Client: What surface of the target does this nanobody cover?

Consultant: A mostly helical patch, with neighbouring loops, on large ribosomal subunit protein uL22 from Ehrlichia ruminantium. Every structure and outcome here is computed, not measured.

Client: Here is the target: MSKVLVEAKGMGLRSTPYKLNLVADLIRGKPVSVAVMYLKFCKKKSARYISKVLKSAIANAQANYSVDVDNLYIKEVLVGKSFSLRRIHARARGKACRVYKHYGNVIIKLFERV

And the starting nanobody, numbered sequentially along its chain: EVQLVESGGGLVQPGGSLTLSCAASGSNFKFSIMAWYRQAPGKKRELVAGIDSKRLPYYADSVKGRFTISRDNAKNSVYLQMNSLRAEDTAVYYCAVMTFYGDFYEHWGQGTLVTVSS

Modelled complex:
């Protein structure tokens, strides 16, 4: 089992864990270069969040270890629930409606494979 | 600093072919992803094809089977062979490089116009 080289976290992302995980599945186990391209082609909002976390993980690897990005692979993409905020929105004729705002967390772990 | 120069655009009949070239200078591209984007008038810029440093290509669905991306790491160049061109391929094509060395950001060229018309 390859050792994790670096990780990056995106906390409190304005997306549900379900939506974040759908995008995370696109990149699990892939070379970093492939993952970046898949996220660029993905039109989903969560791809923007995950792309930012991935870019941070790559930058950490380069800053701390001088690694060849071509040898970086995605070891894990962990998706979890952060928190939910309840909101009350007026909808029609004085009837209030609860709207839940969901936040998720993403952790991306990279490893180097020669 | 990265500089990108696109070439090879022009006017072509439907069904025709063009080869776009992009020469990059100013940095080491060993760690880069090279790509082609296009922007038609009144539309958002879209990713057409990309290729990593190990020459693994990726294509938008609209161009699969018609376009081929390649790169020459010794020349720091990327190429887009466009076959079976259609009117909807008319756009300004931009070369892009995403670097992971030092700074993590995309670099863009000035673009080359491709017009496909009867």
């Amino acid at each position: 089992m390859s050792k994790v080289l670096v990780e990056a976290k995106g906390m409190g992302l304005r997306s549900t864990p379900y939506k974040l995980n759908l995008v995370a599945d696109l990149i699990r186990g892939k070379p970093v270069s492939v993952a970046v391209m898949y996220l660029k082609f993905c039109k989903k909002k969560s791809a923007r969040y995950i792309s930012k976390v991935l870019k941070s993980a790559i930058a950490n690897a380069q800053a701390n270890y001088s690694v060849d990005v071509d040898n970086l692979y995605i070891k894990e993409v962990l998706v979890g629930k952060s928190f939910s905020l309840r909101r009350i929105h007026a909808r029609a004729r004085g009837k209030a409606c609860r709207v839940y705002k969901h936040y998720g967390n993403v952790i991306i772990k990279l490893f180097e494979r020669v | 600093e990265v500089q990108l120069v696109e070439s090879g655009g022009g006017l072509v009949q439907p069904g025709g072919s063009l080869t776009l070239s992009c020469a990059a200078s100013g940095s080491n591209f060993k760690f880069s992803i090279m790509a082609w984007y296009r922007q038609a008038p009144g539309k958002k810029r879209e990713l057409v094809a990309g290729i990593d440093s190990k020459r693994l290509p990726y294509y938008a669905d609209s161009v699969k089977g018609r376009f081929t991306i390649s790169r020459d790491n010794a020349k720091n160049s990327v190429y887009l062979q466009m076959n079976s061109l259609r009117a909807e391929d008319t756009a300004v094509y931009y070369c892009a490089v995403m670097t992971f060395y030092g700074d993590f950001y995309e670099h863009w060229g000035q673009g080359t116009l491709v017009t496909v018309s009867s």

What does F31W/I33T/G50N/S53A, across CDR1 and CDR2, do?

Consultant: The modelled interaction gets weaker. Originally, binder F31 rests against target D68, I33 covers target S33 and M37, G50 grazes M37, and S53 hydrogen-bonds to target D70. The variant cannot be placed reliably, so its contacts offer no explanation. The starting design remains the current lead.

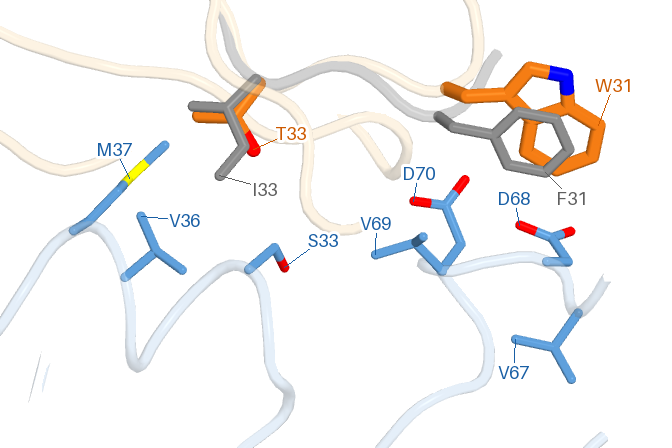
I33T and F31W laid onto the earlier pose, with old side chains gray, new ones orange, and target residues including S33, M37 and D68 blue. In every panel, a dashed line is a polar contact in that particular model; the discussion ignores those that don't recur across predictions.

Client: And G50F/D52N, both in CDR2?

Consultant: This step is predicted to boost binding greatly and becomes the current lead. Where glycine hardly reached target M37, F50 lies across target V34, M37 and Y38. N52, like the aspartate, only brushes the surface, so the ring filling a hydrophobic gap is the likelier cause, though neither mutation is isolated. Binder K30 also gains a salt bridge to target D70.

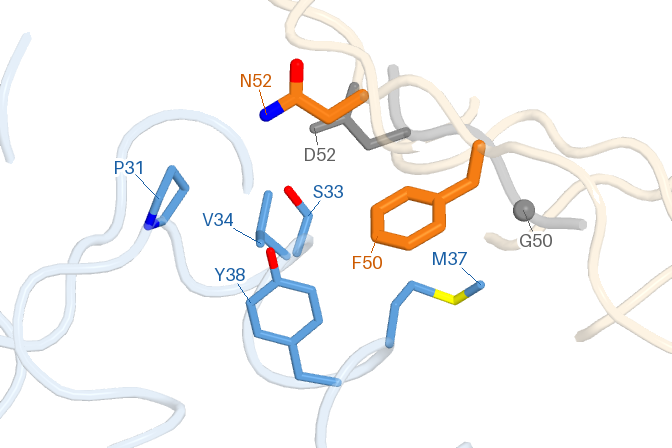
G50F and D52N beside target P31, S33, V34, M37 and Y38.

Client: What about I33N in CDR1 with F104W in CDR3?

Consultant: The predicted effect is negative. Polar N33 gives up the isoleucine's packing against target S33 and M37. The pose shifts, W104 sits on target S33, V36 and M37 where F104 met V36 and K55, and CDR1 loses its polar links to target D68 and D70. Either mutation could be responsible.

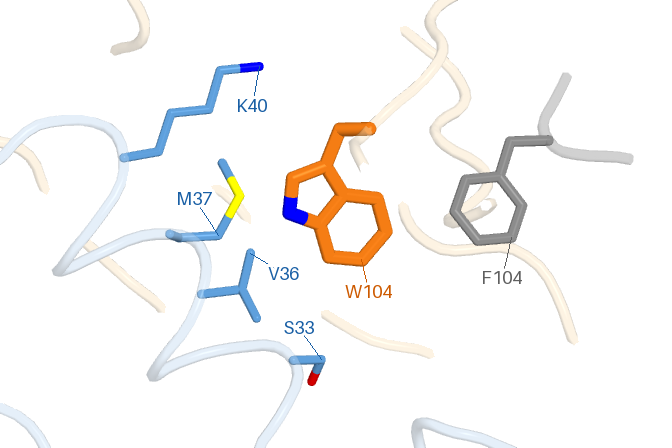
F104W near target S33, V36, M37 and K40, with the old binder laid onto the new pose.

Client: How does K30N/I33F/S53N/K54N fare?

Consultant: The modelled interaction gets much weaker, with no dependable pose. In the current lead, binder K30 pairs with target D68 and D70, while S53 and K54 hydrogen-bond to target D70 and N71. Removing positive charge beside that acidic patch may hurt, as may crowding a ring into binder position 33.

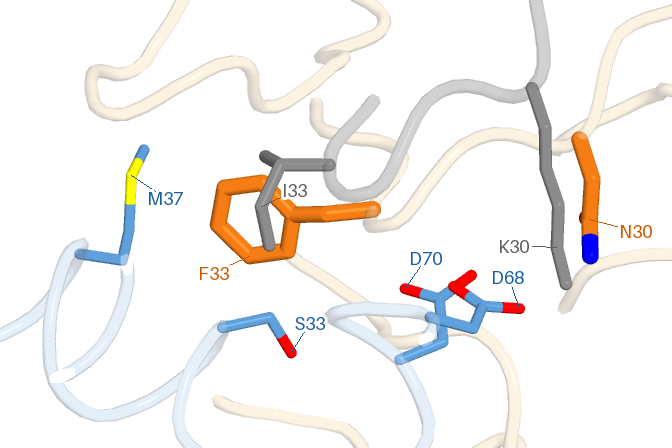
I33F and K30N with target S33, M37, D68 and D70.

Client: And leucines in CDR2 and CDR3, F50L/E106L?

Consultant: They are predicted to diminish binding. L50 keeps target V34 and M37 but falls short of Y38. L106 lies against target M37, K40 and F41, but cannot form the glutamate's salt bridge with K40, and binder K30 loses its salt bridges too. The new packing apparently fails to compensate.

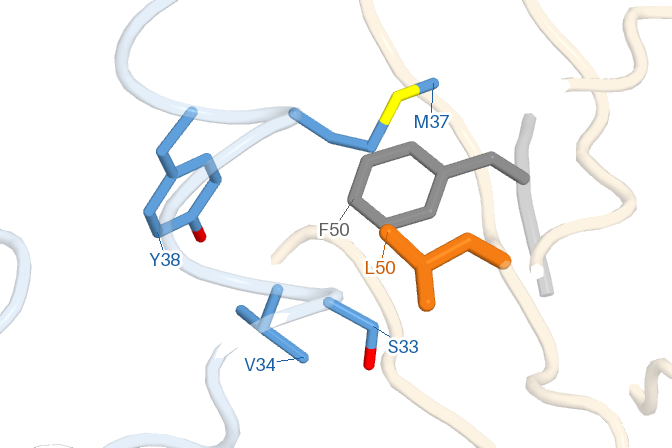
F50L beside target V34, M37 and Y38.

Client: What happens with F50G/Y101T?

Consultant: The modelled interaction weakens. Restoring glycine uncovers target V34, M37 and Y38, while CDR3 position 101 goes from no lasting contact to grazing target Q62. Binder N52 is still present, which supports the idea that the F50 ring matters.

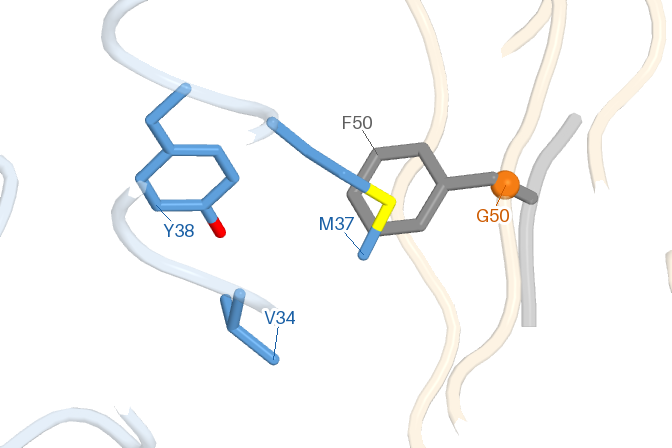
F50G with target V34, M37 and Y38.

Client: Take N52Y/S53H/F100L/D103Y, in CDR2 and CDR3.

Consultant: Here the predicted effect is negative. Y52 adds packing on target P31 and V34 and a hydrogen bond to Y73, H53 still bonds to target D70, L100 stays on target S33 and V69, and position 103 remains out of contact. However, the binder loses its K30 bridge to target D70, its K54 bond to target N71, and a backbone bond to target Q62. Those losses may outweigh the gains.

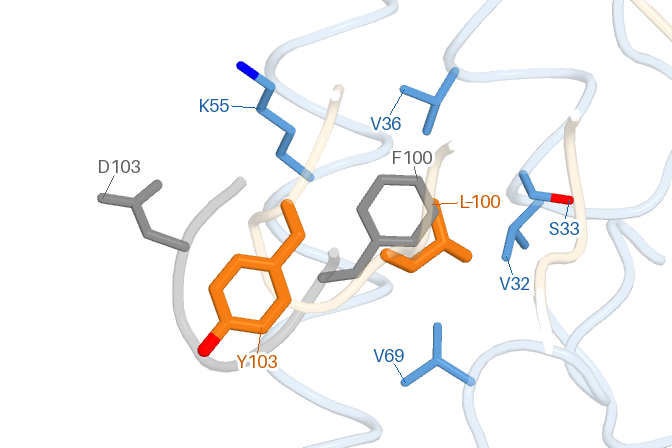
F100L and D103Y with target V32, S33, V36, K55 and V69.

Client: And S32D/M98Q/F100S/E106M, in CDR1 and CDR3?

Consultant: That step is predicted to diminish binding sharply. No trustworthy pose emerges, so only the old contacts can guide us. Binder S32 hydrogen-bonds to target D70, which could repel an aspartate. M98 and F100 cover nonpolar target residues including M37, V36 and V69, probably poor partners for polar replacements, and methionine cannot pair with the charge of target K40.

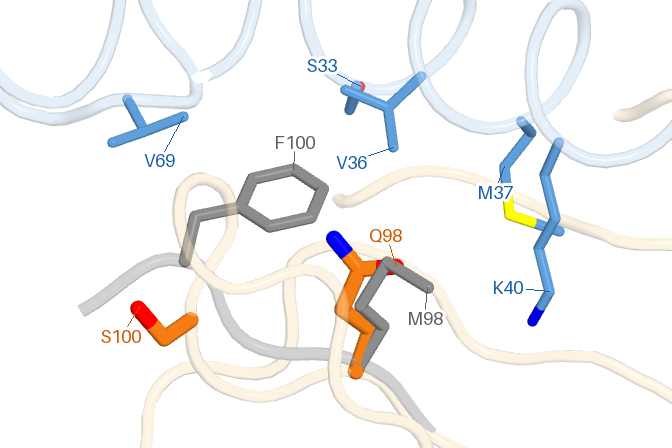
F100S and M98Q laid onto the earlier pose, near target V36, M37, K40 and V69.

Client: What does Y101I/E106R do within CDR3?

Consultant: Its predicted effect is strongly negative. Neither residue at 101 holds a contact, but R106 replaces the salt bridge to target K40 with a nearby positive charge. Repulsion is the most plausible explanation.

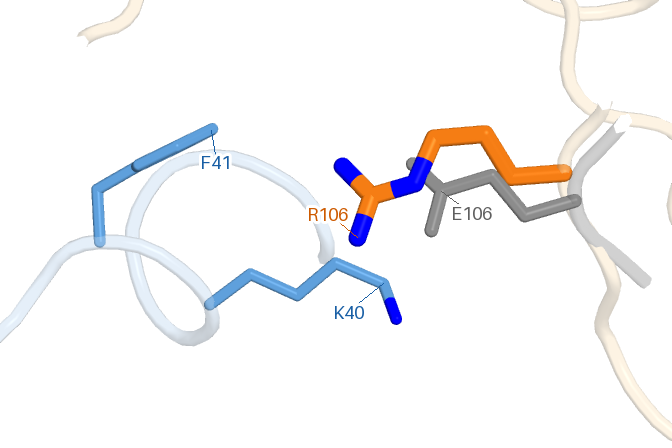
E106R beside target K40 and F41.

Client: How about K30T/N52S?

Consultant: Predicted binding is essentially unchanged, and the current lead stays. T30 loses the salt bridges to target D68 and D70, while S52, like the asparagine, only skims target V34. Those bridges seem dispensable, perhaps because exposed charges are already well satisfied by water.

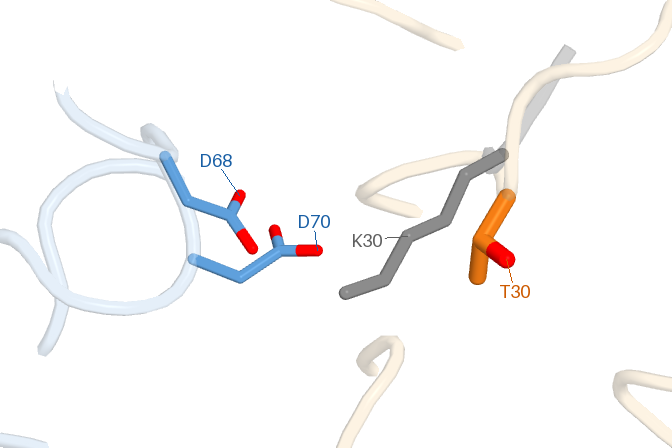
K30T with target D68 and D70.

Client: And S53R/K54R in CDR2?

Consultant: The modelled interaction gets stronger, and both mutations join the current lead. R53 turns the serine's hydrogen bond to target D70 into salt bridges with D68 and D70, and also lies against D70, which binder K30 releases. R54 preserves the bond to target N71. Arginine's reach and broad charged tip probably suit this acidic patch.

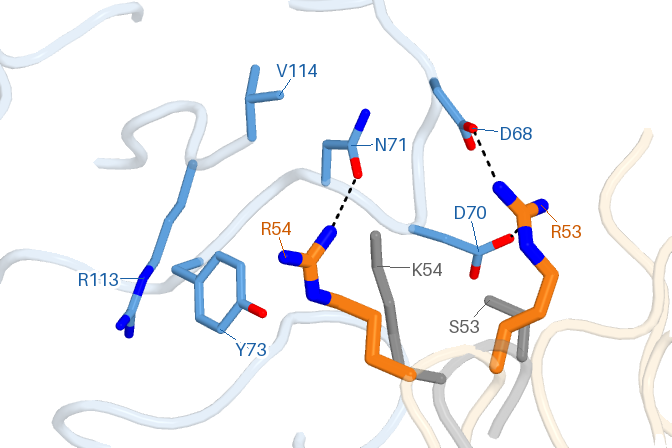
S53R and K54R near target D68, D70, N71 and Y73.

Client: What comes of Y58L in CDR2 with F100L?

Consultant: The modelled interaction holds about level, so neither is carried forward here. L58 meets target V34 and Y38 as the tyrosine did. Where F100 rested on target I58, Q62 and V69, L100 covers V32, S33, V36 and V69, with a backbone bond to Q62. Leucine seems an adequate substitute in this setting.

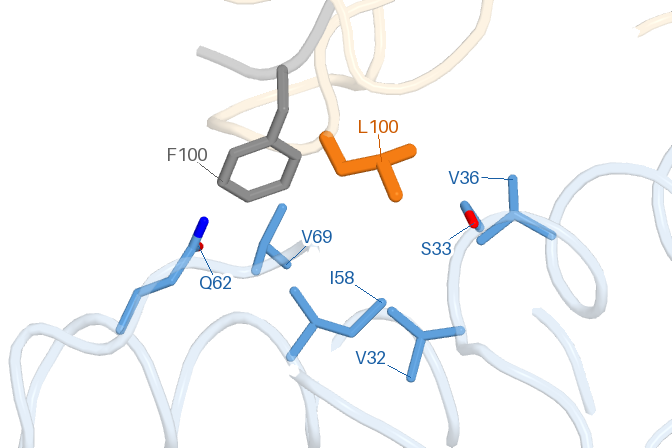
F100L among target S33, V36, I58, Q62 and V69.

Client: And F50H/L56P/F100P/F104Y?

Consultant: The modelled interaction becomes far weaker. H50 retains only target M37, P56 leaves target P31, and P100 scarcely reaches target Q62 and V69. In a shifted pose, Y104 moves from target S33, V36 and V69 to M37 and K40, and binder E106 loses its salt bridge. Added polarity and proline's backbone constraints could both contribute.

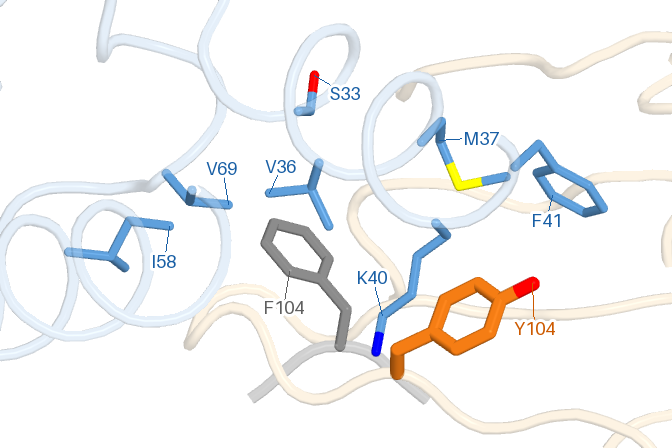
F104Y with target S33, V36, M37, K40 and V69.

Client: What about S32N/E106D?

Consultant: This pair is predicted to diminish binding. N32 still hydrogen-bonds to target D70 and D106 still pairs with target K40, so the direct contacts don't explain it. Altered side-chain lengths may disturb neighbours: binder R53 loses target D68, and N52 loses target V34.

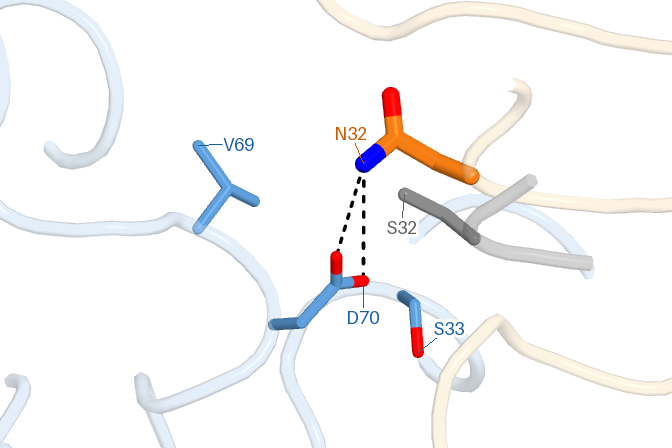
S32N beside target S33, V69 and D70.

Client: How does L56Y/F100L/F104W/Y105S fare, across CDR2 and CDR3?

Consultant: The predicted effect is positive, and all four enter the current lead. Y56 extends the leucine's contact with target P31 to target K30 and V34. L100 takes over target S33, V36 and V69, where F104 sat, and bonds through its backbone to Q62, while W104 spans target V36, K55 and I58. Position 105 stays out of contact. F100L and F104W each appeared earlier without a gain, so they may complement each other, or Y56 may supply the benefit.

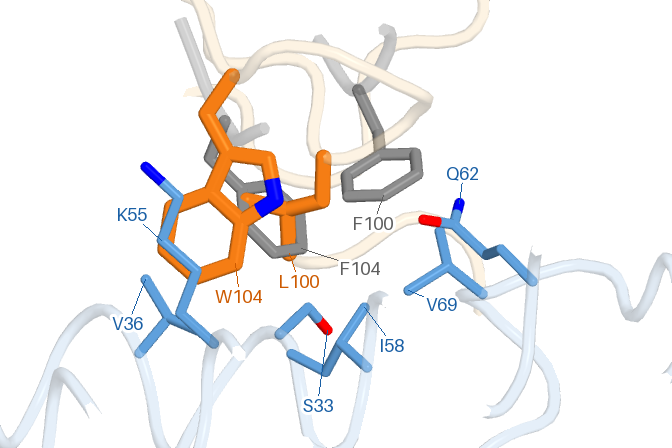
F100L and F104W with target S33, V36, K55, I58, Q62 and V69.

Client: And Y58L/Y101G?

Consultant: The modelled interaction gets weaker. The direct contacts say little, since position 58 still meets target Y38 and 101 still grazes target Q62. Elsewhere, binder F50 loses Y38 and L100 loses its backbone bond to Q62. Y58L was tolerated in an earlier pair, so glycine loosening CDR3 is one possibility.

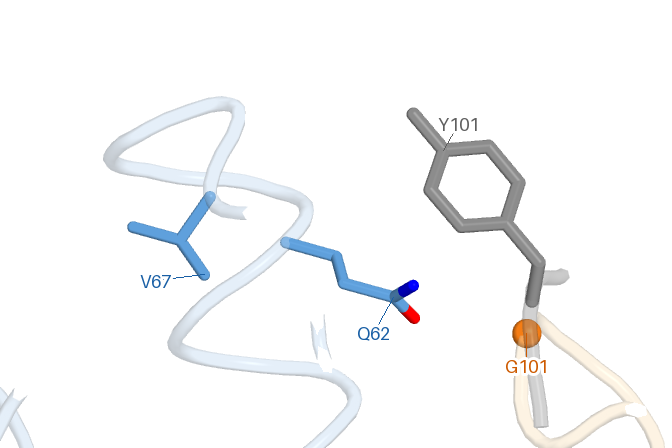
Y101G near target Q62 and V67.

Client: What does Y56W/M98E do?

Consultant: The predicted effect is neutral, leaving the current lead in place. W56 covers the same target K30, P31 and V34 as the tyrosine. E98 exchanges packing on target M37 and K40 for a salt bridge with K40, possibly an even trade.

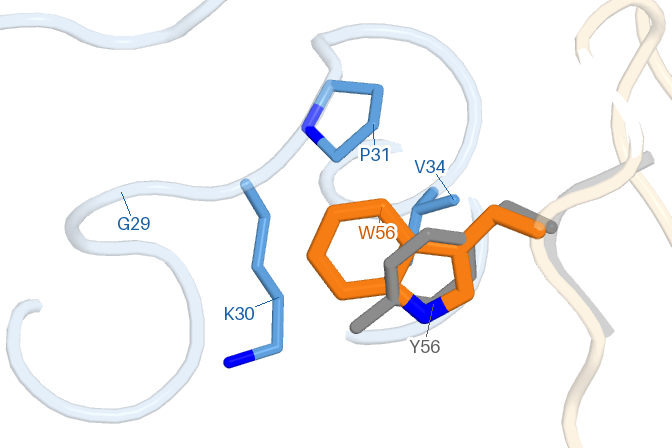
Y56W beside target K30, P31 and V34.

Client: And K30N/I33S in CDR1?

Consultant: This step is predicted to diminish binding greatly. N30 drops the bridge to target D68, and the small serine leaves target M37 and hardly reaches target S33. Binder S32 also loses its bond to target D70. Since removing the lysine was tolerated in K30T/N52S, losing the isoleucine is the likelier cause.

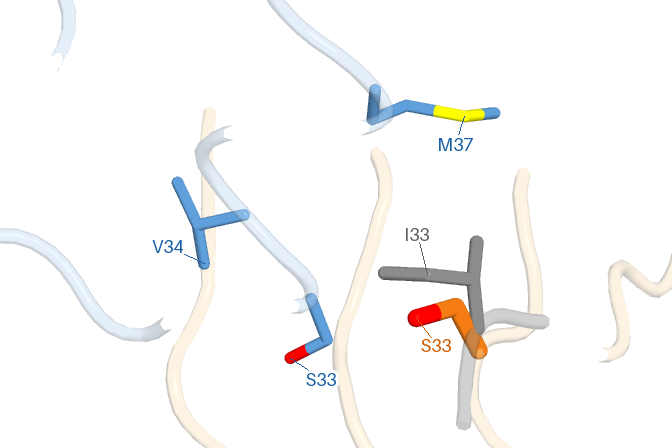
I33S with target S33, V34 and M37.

Client: What about L100T/W104V in CDR3?

Consultant: The modelled interaction gets much weaker. T100 loses target S33, V36 and V69 along with the backbone bond to Q62. V104 merely brushes target K40, where tryptophan covered V36, K55 and I58. These short, branched side chains probably cannot reach across the hydrophobic surface.

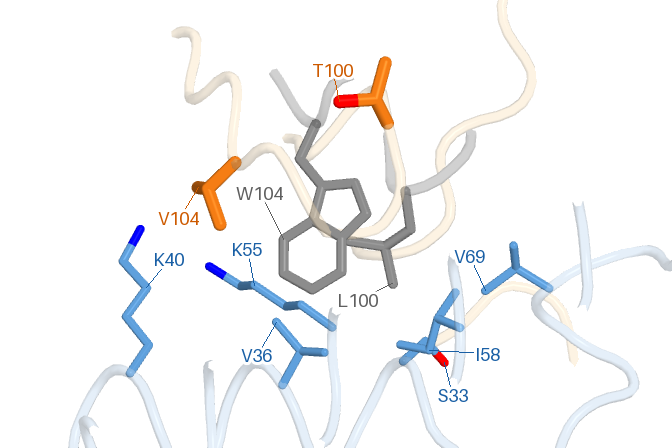
L100T and W104V with target V36, K40, K55, I58 and V69.

Client: Which design comes out best overall?

Consultant: The one carrying G50F/D52N/S53R/K54R/L56Y/F100L/F104W/Y105S, which has a confidently modelled interface and is predicted to bind far more strongly than the start. Its sequence is: EVQLVESGGGLVQPGGSLTLSCAASGSNFKFSIMAWYRQAPGKKRELVAFINRRRYPYYADSVKGRFTISRDNAKNSVYLQMNSLRAEDTAVYYCAVMTLYGDWSEHWGQGTLVTVSS

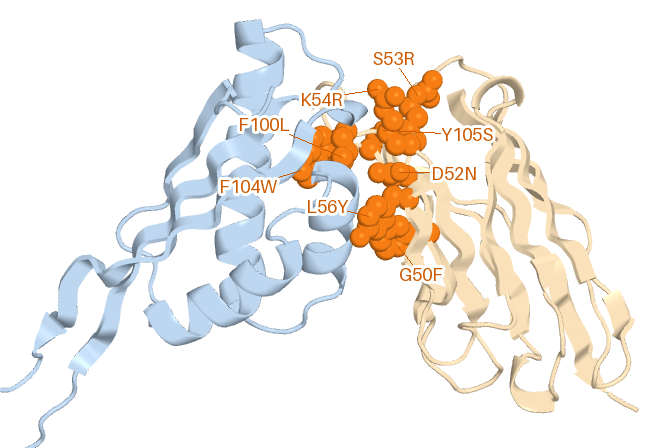
The whole final complex, with the target pale blue, the binder pale orange, and side chains that differ from the start as orange spheres.

Client: So what does this target want from a binder?

Consultant: The predictions favor a hydrophobic centre flanked by matched charges, though mutations came in groups and individual roles are inferred. In the centre, they favor isoleucine at binder position 33 against target S33 and M37, and phenylalanine at 50 across target V34, M37 and Y38. Large nonpolar side chains suit 100 and 104, with leucine and tryptophan covering target V36, I58 and V69 in the best design. Tyrosine or tryptophan at 56 fits over target P31.

At the edges, they favor arginine at binder 53 beside target D68 and D70, a basic residue at 54 bonding to target N71, and glutamate at 106 opposite target K40. Binder positions 30, 52 and 98 seem to allow some variety.

They argue against shrinking the central side chains or making them polar, putting prolines in the contacting loops, and placing a positive charge beside target K40. Every step that replaces binder I33, F50 or E106 lowers predicted binding, so those are the first residues to preserve.